A helical protein surface that mixes nonpolar side chains with charges of both signs poses a double problem: a binder has to cover the greasy parts closely while leaving the charged groups either paired or in water. Here the surface belongs to a DNA polymerase III delta subunit C-terminal domain-containing protein from Lachnospiraceae, possibly a single domain of it, and the binder is a nanobody. All structures and shifts in binding are computed predictions, with no measurement to confirm them.

Target sequence: MNRISSYKLEISDYLDIMVVWFRDVLLYKATRDVDVVVFKEELDSIREQARKSSYEGIQLIITSFDRAKERLKANVNFELVMELLFLTIQEN

Starting nanobody: QVQLVESGGGSVQAGGSLRLSCAASGSISNILGMGWYRQAPGKQRELVAAIYTFGVLKYADFVKGRFTISRDNAKNTVYLQMNSLKPEDTAVYYCKAIPINEGNGDSLDDYWGQGTQVTVSS

Predicted complex (target, then binder):
């Protein structure tokens, strides 16, 4: 049982956290309502990302996280999956 | 192009219940949020409740605990269950939808229904 030494997050958990962050960006951009934002301490960064990115761009980023999780589960090369995901984030 | 049709309005005594429905049709593949607004005579339209993607809900402070918003994705229909109705809830209730527009980047087109009257008598 390695549960004590396994308090570290797995990559899928990090991807889930990032999806919540981009969800916050999308919903804040649409509503300007802090009550729908989970990461309230990150509001300045969320506001800046909402300014830079279009609704379609943010939605594409969120979809790309789901695809990345599916590819990693299917044992696609990790570095390739992450490079494609990062490129999508950069371009949107 | 999204069309919204509200139903379920009507008259009820204080303390009663009504269930509003809003069915969306048209180009609805990607709806960011749907919700209910209300407007009493001489007042500004105000948010009552909204349901967004990812299951995120928002309720106005004045209706918290009395109303429940829900969505049937198979029917593209949003519901507002209104319990413990008060005379001050009397208003026209409007359904709103916010689809994401493909290809136009940074704009949302807000779509509104025709409104349904809710009247609560003492």
């Amino acid at each position: 049982m390695n549960r004590i030494s396994s308090y570290k997050l797995e990559i899928s958990d990090y991807l889930d956290i990032m999806v919540v962050w981009f969800r916050d960006v999308l919903l804040y951009k649409a509503t300007r309502d802090v009550d729908v934002v989970v990461f309230k301490e990150e509001l300045d960064s969320i506001r800046e990302q909402a300014r830079k990115s279009s609704y379609e761009g943010i939605q594409l980023i969120i979809t790309s996280f789901d695809r990345a999780k599916e590819r990693l589960k299917a044992n696609v090369n990790f570095e390739l999956v992450m490079e494609l995901l990062f490129l999508t984030i950069q371009e949107n | 192009q999204v069309q919204l049709v509200e139903s379920g309005g009507g008259s009820v005594q204080a303390g009663g219940s009504l269930r509003l429905s809003c069915a969306a049709s048209g180009s609805i593949s990607n709806i960011l949020g749907m919700g209910w607004y209300r407007q009493a005579p001489g007042k500004q339209r105000e948010l009552v409740a909204a349901i967004y993607t990812f299951g995120v809900l928002k309720y106005a402070d004045f209706v918290k605990g009395r109303f429940t918003i829900s969505r049937d994705n198979a029917k593209n229909t949003v519901y507002l269950q209104m319990n413990s109705l008060k005379p001050e809830d009397t208003a026209v209730y409007y359904c709103k939808a916010i689809p994401i527009n493909e290809g136009n980047g940074d704009s949302l087109d807000d779509y509104w229904g025709q409104g349904t009257q809710v009247t609560v008598s003492s």

Numbering runs sequentially along each chain, not by an antibody scheme. The nanobody's CDR2 loop lies over target Leu27 and Val36, CDR1 meets target Leu26, and CDR3 reaches target Lys29, Tyr55 and Gln59. Each trial alters the incumbent, the best nanobody so far.

Trial 1 is Tyr52Leu/Phe54Val/Asn101Asp/Asp106Glu. Binder Tyr52 rests on target Leu27, Thr31 and Val36, and Phe54 on target Arg23 and Ile62, while Asn101 grazes target Glu56 and Asp106 forms a salt bridge with target Lys29. Once these changes are made, the binder is predicted to grip far more loosely than the incumbent. No reliable bound structure emerges. Losing two aromatic rings may leave the interface underfilled, but the changes cannot be judged separately.

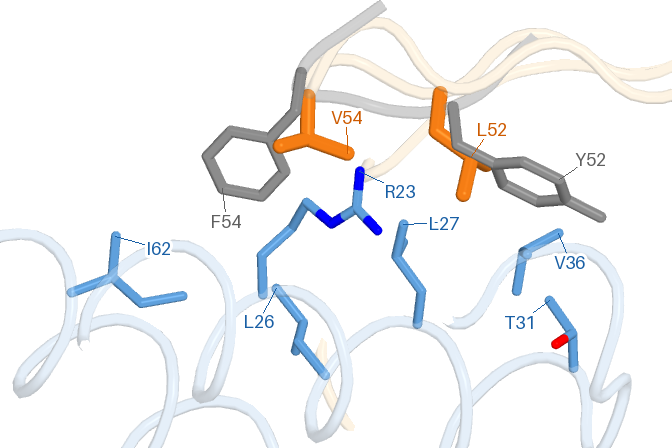
Phe54Val and Tyr52Leu, laid onto the earlier pose, with old side chains gray, new ones orange and target residues, including Arg23, Leu27, Val36 and Ile62, blue. Throughout, dashed lines are the polar contacts of just the one model drawn; the description keeps to bonds found in a majority of the models.

Trial 2, Lys58Arg, alters the CDR2 lysine that pairs with target Asp33 and Asp35. Predicted affinity following the change turns out lower. The binder's placement becomes uncertain. Since the charge is preserved, the broad guanidinium group perhaps fits these carboxylates less well than a compact amine.

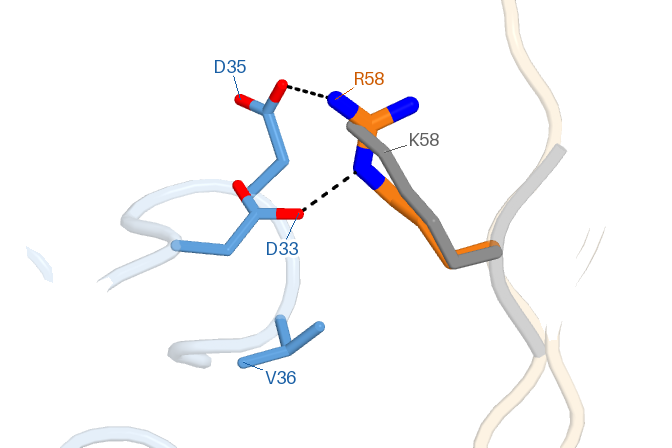
Lys58Arg beside target Asp33, Asp35 and Val36.

Trial 3, Asn30Gly, removes a CDR1 side chain that only brushes target Gln59. The sequence containing it is computed to bind much more loosely, with no dependable pose. So faint a contact does not explain the drop; glycine may make the loop too flexible.

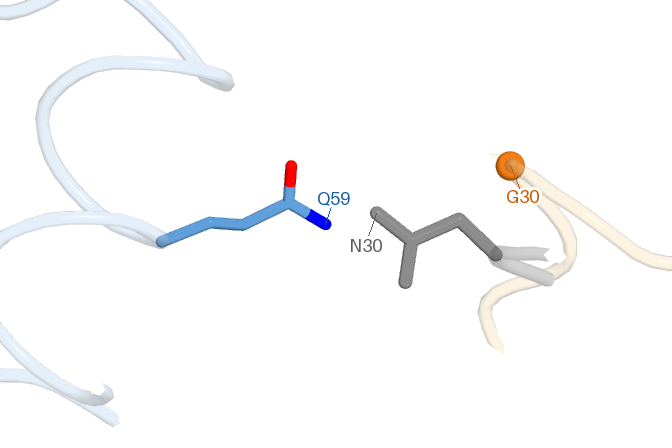
Asn30Gly near target Gln59.

Trial 4, Val56Leu, lengthens a CDR2 side chain seated against target Arg23, Leu27 and Val36. Taken alone, this variant is expected to bind far less tightly than the incumbent. Its contacts cannot be assigned with confidence, but leucine may be too long for the space valine fills.

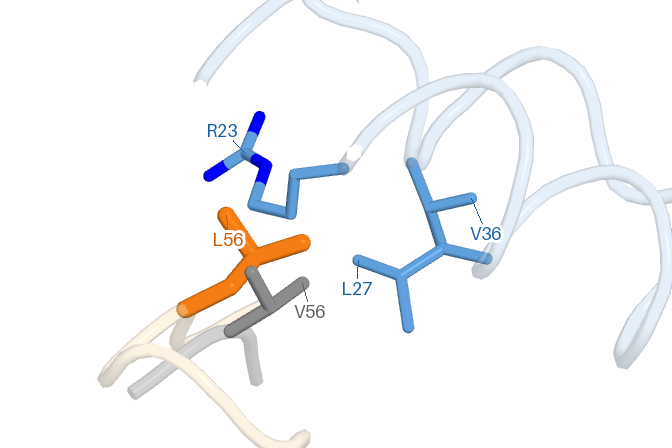
Val56Leu with target Arg23, Leu27 and Val36.

Trial 5, Pro99Asp, replaces a CDR3 residue that has no lasting contact with the target. With this change, predicted binding comes out much stronger, and the variant becomes the incumbent. Asp99 does not engage the target either, but binder Ile100 now leans on target Tyr55, and binder Gly105 gains a backbone-to-backbone hydrogen bond with target Glu56. Removing proline's constraining ring probably lets the loop settle against the helix.

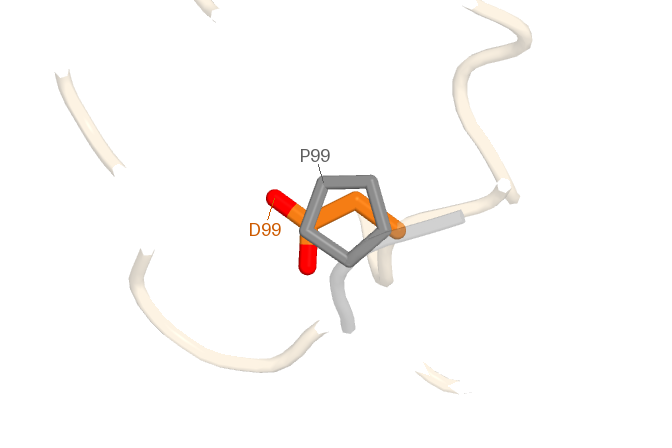
Pro99Asp, with no target residue near enough to draw.

Trial 6 adds Gly105Arg to the Asp99 design, at a glycine whose backbone hydrogen-bonds to the backbones of target Tyr55 and Glu56. Once it is made, the modelled grip is about as tight as before, so the incumbent stays. Arg105 keeps the bond to Tyr55 and exchanges the other for packing and a salt bridge with Glu56, apparently an even trade.

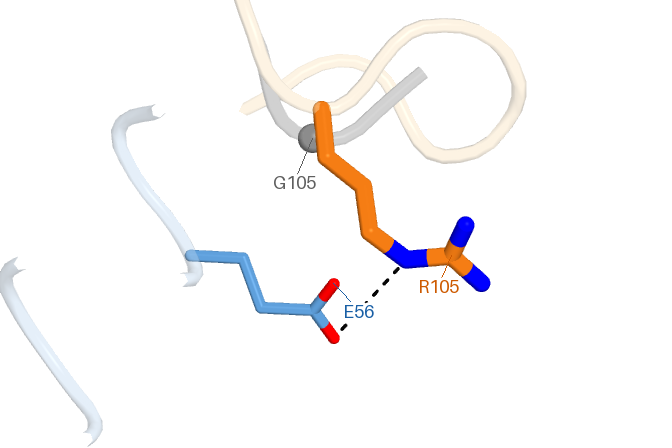
Gly105Arg beside target Glu56.

Trial 7 is Leu32Pro/Val56Ile/Gly105Arg/Ser107Gly. In CDR1, Leu32 lies against target Leu26 and Tyr55; in CDR3, Ser107 skims that same tyrosine. Binder Val56 and Gly105 have the contacts already described. Computed affinity following these changes turns out far lower. Pro32 meets target Ala30 and Tyr55, Ile56 loses target Arg23, and neither Arg105 nor Gly107 holds a contact. Among other shifts, binder Tyr52 leaves target Leu27 and binder Glu102 approaches the like-charged target Glu56. Altered loop shapes may be responsible, outweighing a few new contacts.

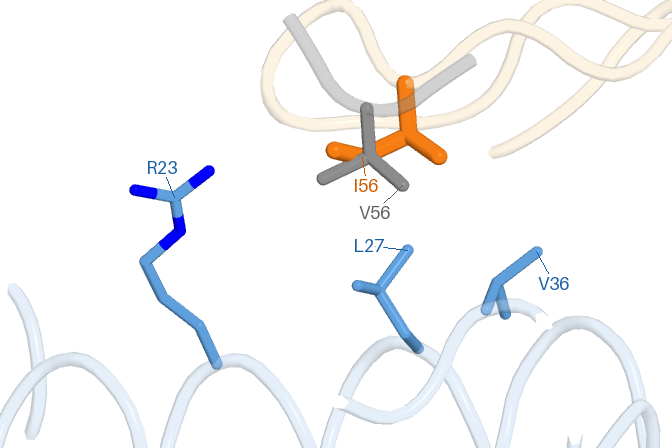
Val56Ile with target Arg23, Leu27 and Val36.

Trial 8, Tyr52Phe, takes the hydroxyl off the ring covering target Leu27, Thr31 and Val36. The sequence containing it is predicted to bind far more loosely and finds no convincing placement. The hydroxyl seems important, perhaps for polar interactions or loop shape, although the incumbent's contacts show no hydrogen bond from it to the target.

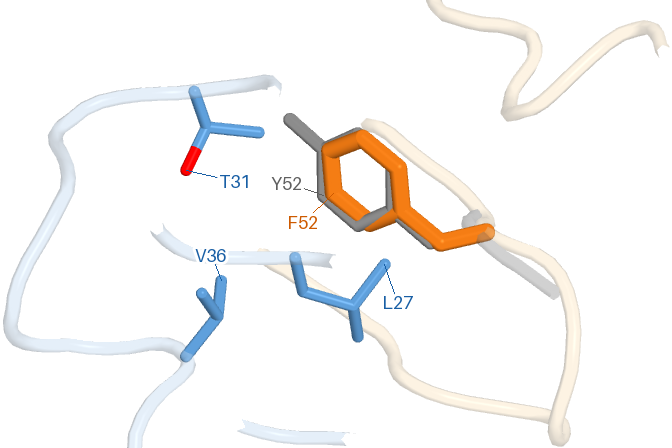
Tyr52Phe, laid onto the earlier pose, with target Leu27, Thr31 and Val36.

Trial 9 is Leu32Ile/Tyr52Thr/Ile100Gln/Glu102Tyr. Binder Leu32 and Tyr52 cover the patch around target Leu26 and Leu27, Ile100 touches target Tyr55 and Gln59, and Glu102 just reaches target Glu56. Taken as a whole, the variant is expected to bind less tightly than the incumbent. It docks differently: Ile32 meets target Lys29, Ala30 and Tyr55, and Thr52 meets target Ala30, while Gln100 hydrogen-bonds to the backbone of target Tyr55 and Tyr102 to target Glu56. These bonds apparently do not repay the lost packing.

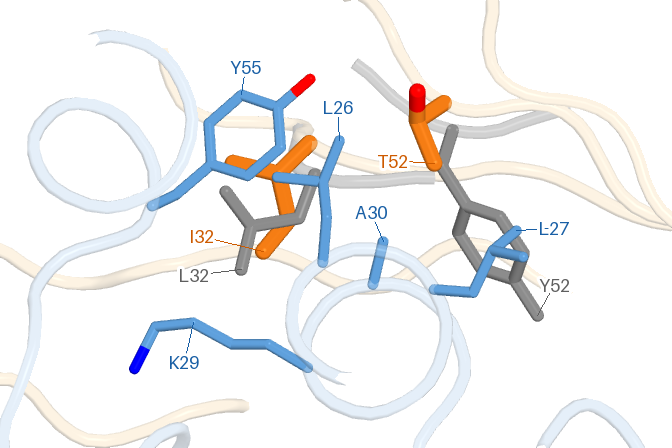
Leu32Ile and Tyr52Thr, with the old binder laid onto the new pose, near target Leu26, Leu27, Lys29, Ala30 and Tyr55.

Trial 10, Asp106Leu, replaces the CDR3 carboxylate that pairs with target Lys29 and rests on target Ser54. With leucine there, predicted binding comes out much weaker, and the bound arrangement is unresolved. The cause could be the missing charge, or a bulky nonpolar group arriving in a polar spot.

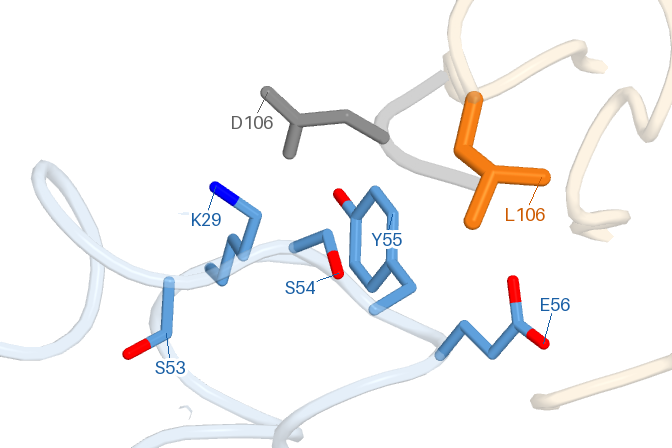
Asp106Leu with target Lys29 and Ser53 through Glu56.

Trial 11, Leu108Asn, puts an amide where CDR3 covers target Ala30 and Tyr55. Once it is made, the binder is predicted to hold on more loosely. Asn108 touches and hydrogen-bonds to Tyr55 but gives up Ala30, and binder Ile100 loses target Gln59. Nonpolar coverage seems worth more here than an added hydrogen bond.

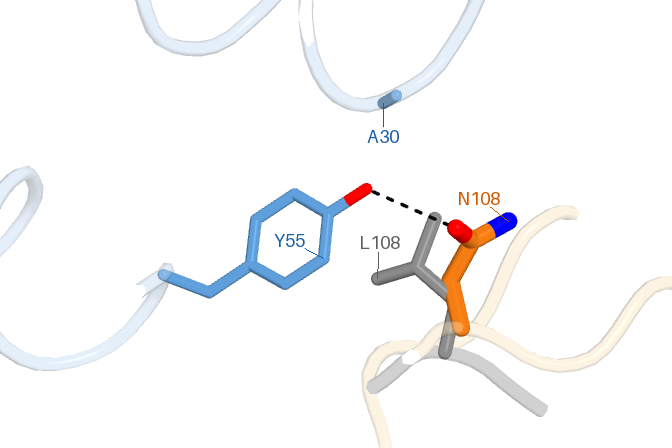
Leu108Asn beside target Ala30 and Tyr55.

Trial 12, Tyr52Met/Phe54Tyr/Ser107Asn/Leu108Arg, changes the CDR2 rings over target Leu27 and Ile62, along with two CDR3 residues next to target Tyr55. Modelled affinity following these changes turns out far lower, with no trustworthy structure to inspect. Earlier single changes make binder positions 52 and 108 the likeliest causes, though neither is isolated here.

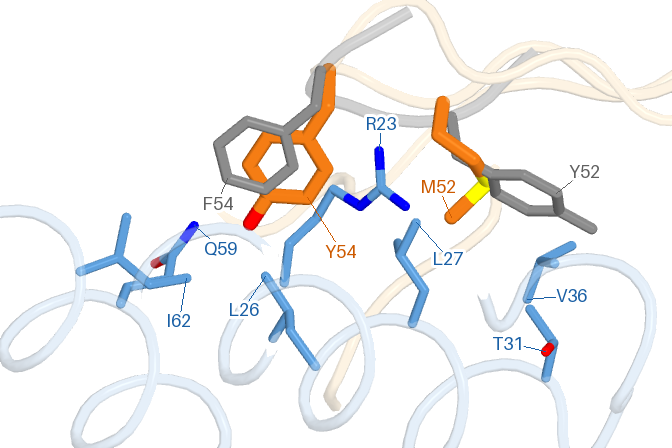
Phe54Tyr and Tyr52Met, laid onto the earlier pose, with target residues including Arg23, Leu27, Thr31, Val36 and Ile62.

Trial 13 is Thr53Val/Phe54Tyr/Gly105Ser/Ser107Ala. Binder Thr53 lightly touches target Leu26 and Leu27, Phe54 rests on target Arg23 and Ile62, Gly105 bonds to the target backbone, and Ser107 grazes target Tyr55. With these changes, predicted binding comes out stronger, and all four pass into the new incumbent. Tyr54 adds target Leu26, while Ser105 keeps the backbone bond to target Tyr55 and now lies against target Glu56 instead of bonding to it. Val53 and Ala107 remain marginal, binder Val56 loses target Arg23, and binder Ile100 loses target Gln59. The gain may reflect a better overall fit, but no single change can claim it.

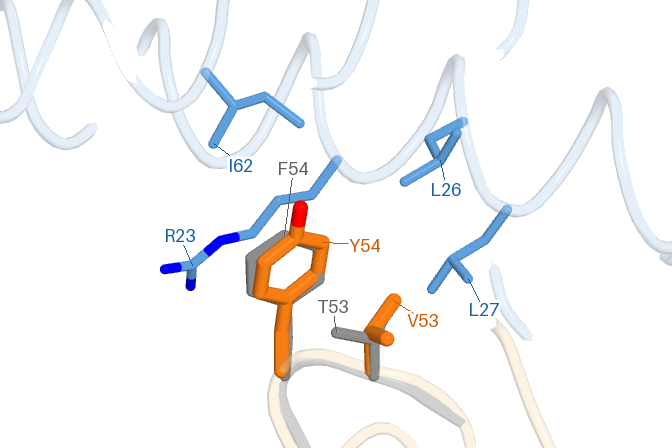
Phe54Tyr and Thr53Val with target Arg23, Leu26, Leu27 and Ile62.

Trial 14, Tyr54Phe, restores the original ring against target Arg23, Leu26 and Ile62. Taken alone, the reversal is expected to leave binding about as tight, so Tyr54 stays. Phenylalanine keeps those contacts and adds target Leu27. This hydroxyl appears dispensable, which suggests the preceding gain comes from among the other three changes.

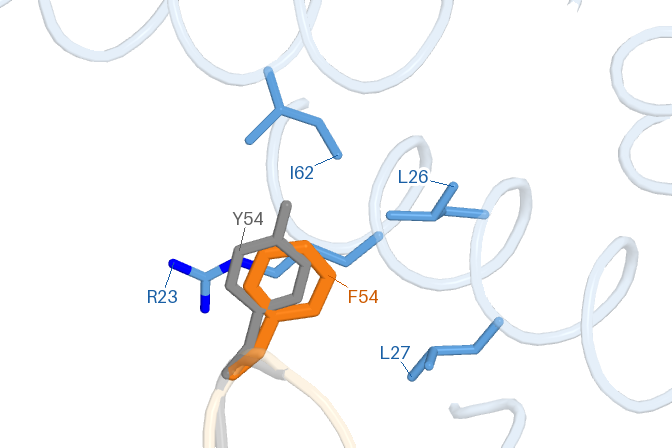
Tyr54Phe with target Arg23, Leu26, Leu27 and Ile62.

Trial 15, Asp106Ser, returns to the aspartate that contacts target Lys29 and Ser54. The sequence containing it binds with roughly unchanged predicted tightness and is not carried forward. Ser106 stays against Ser54 without the salt bridge. Leucine's earlier penalty therefore probably owes more to bulk or greasiness than to lost charge.

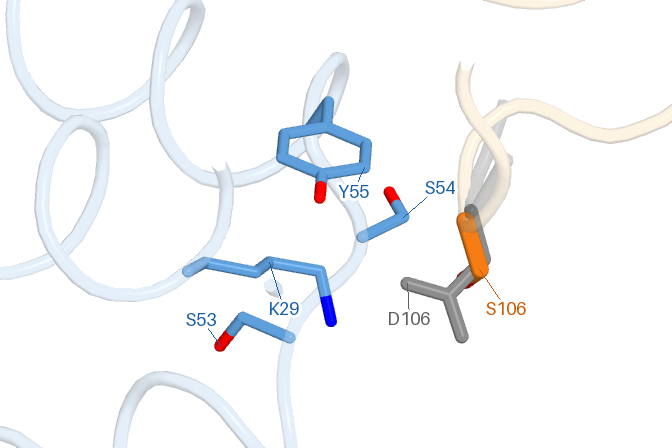
Asp106Ser with target Lys29, Ser53, Ser54 and Tyr55.

Trial 16, Asn30Ser, shortens a CDR1 side chain that in this incumbent hydrogen-bonds to target Gln59. Once it is made, the computed grip is about the same, and Asn30 is retained. Serine preserves the bond and, unlike glycine, presumably keeps the backbone restrained.

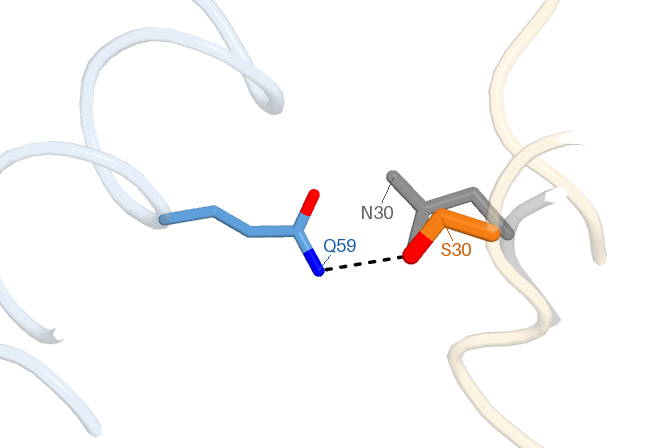
Asn30Ser near target Gln59.

Trial 17 is Tyr52Phe/Lys58Glu/Ile100Trp/Leu108Val. Binder Tyr52 covers target Leu27, Thr31 and Val36, Lys58 pairs with target Asp33 and Asp35, and binder Ile100 and Leu108 both touch target Tyr55. Predicted affinity following these changes turns out far lower, and no credible complex results. Tyr52Phe is already costly alone, and a glutamate facing two aspartates probably adds repulsion.

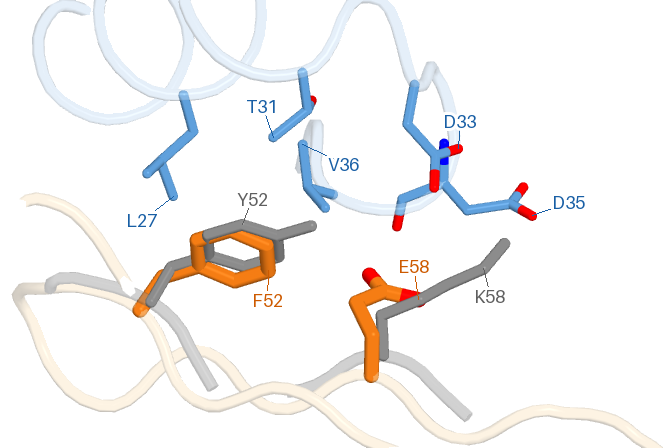
Tyr52Phe and Lys58Glu with target Leu27, Thr31, Asp33, Asp35 and Val36.

The best design overall comes from trial 13 and carries Thr53Val/Phe54Tyr/Pro99Asp/Gly105Ser/Ser107Ala. It is predicted to bind far better than the starting nanobody, through a confidently modelled interface.

Final sequence: QVQLVESGGGSVQAGGSLRLSCAASGSISNILGMGWYRQAPGKQRELVAAIYVYGVLKYADFVKGRFTISRDNAKNTVYLQMNSLKPEDTAVYYCKAIDINEGNSDALDDYWGQGTQVTVSS

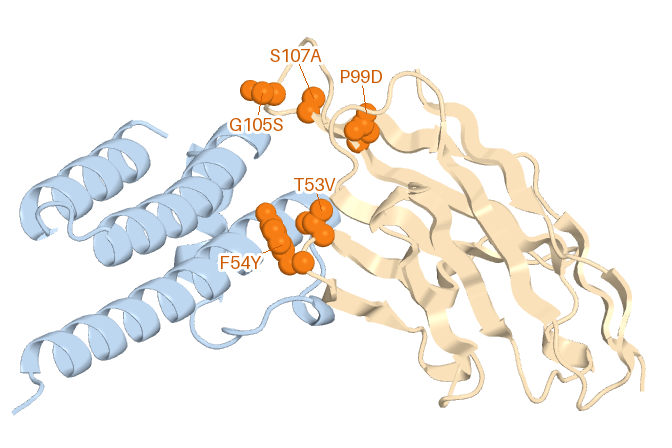
The whole final complex, with the target pale blue, the binder pale orange and side chains that differ from the start as orange spheres.

The predictions favor a binder whose CDR2 closely fits the nonpolar patch around target Leu27. That means tyrosine at binder position 52, either phenylalanine or tyrosine at 54, valine at 56, and lysine at 58 facing target Asp33 and Asp35. In CDR1, Leu32 covers target Leu26 and Tyr55, and position 30 suits asparagine or serine, either of which can bond to target Gln59.

In CDR3, they favor aspartate over proline at 99, apparently because this lets Ile100 join the nonpolar Leu108 on target Tyr55 and brings the backbone at 105 against the target's. Position 105 accepts varied side chains, and 106 suits a small polar one, charged or not. The changes to avoid are replacing binder Tyr52, even with phenylalanine, and introducing glycine at 30, leucine at 56 or 106, arginine or probably an acid at 58, or asparagine at 108.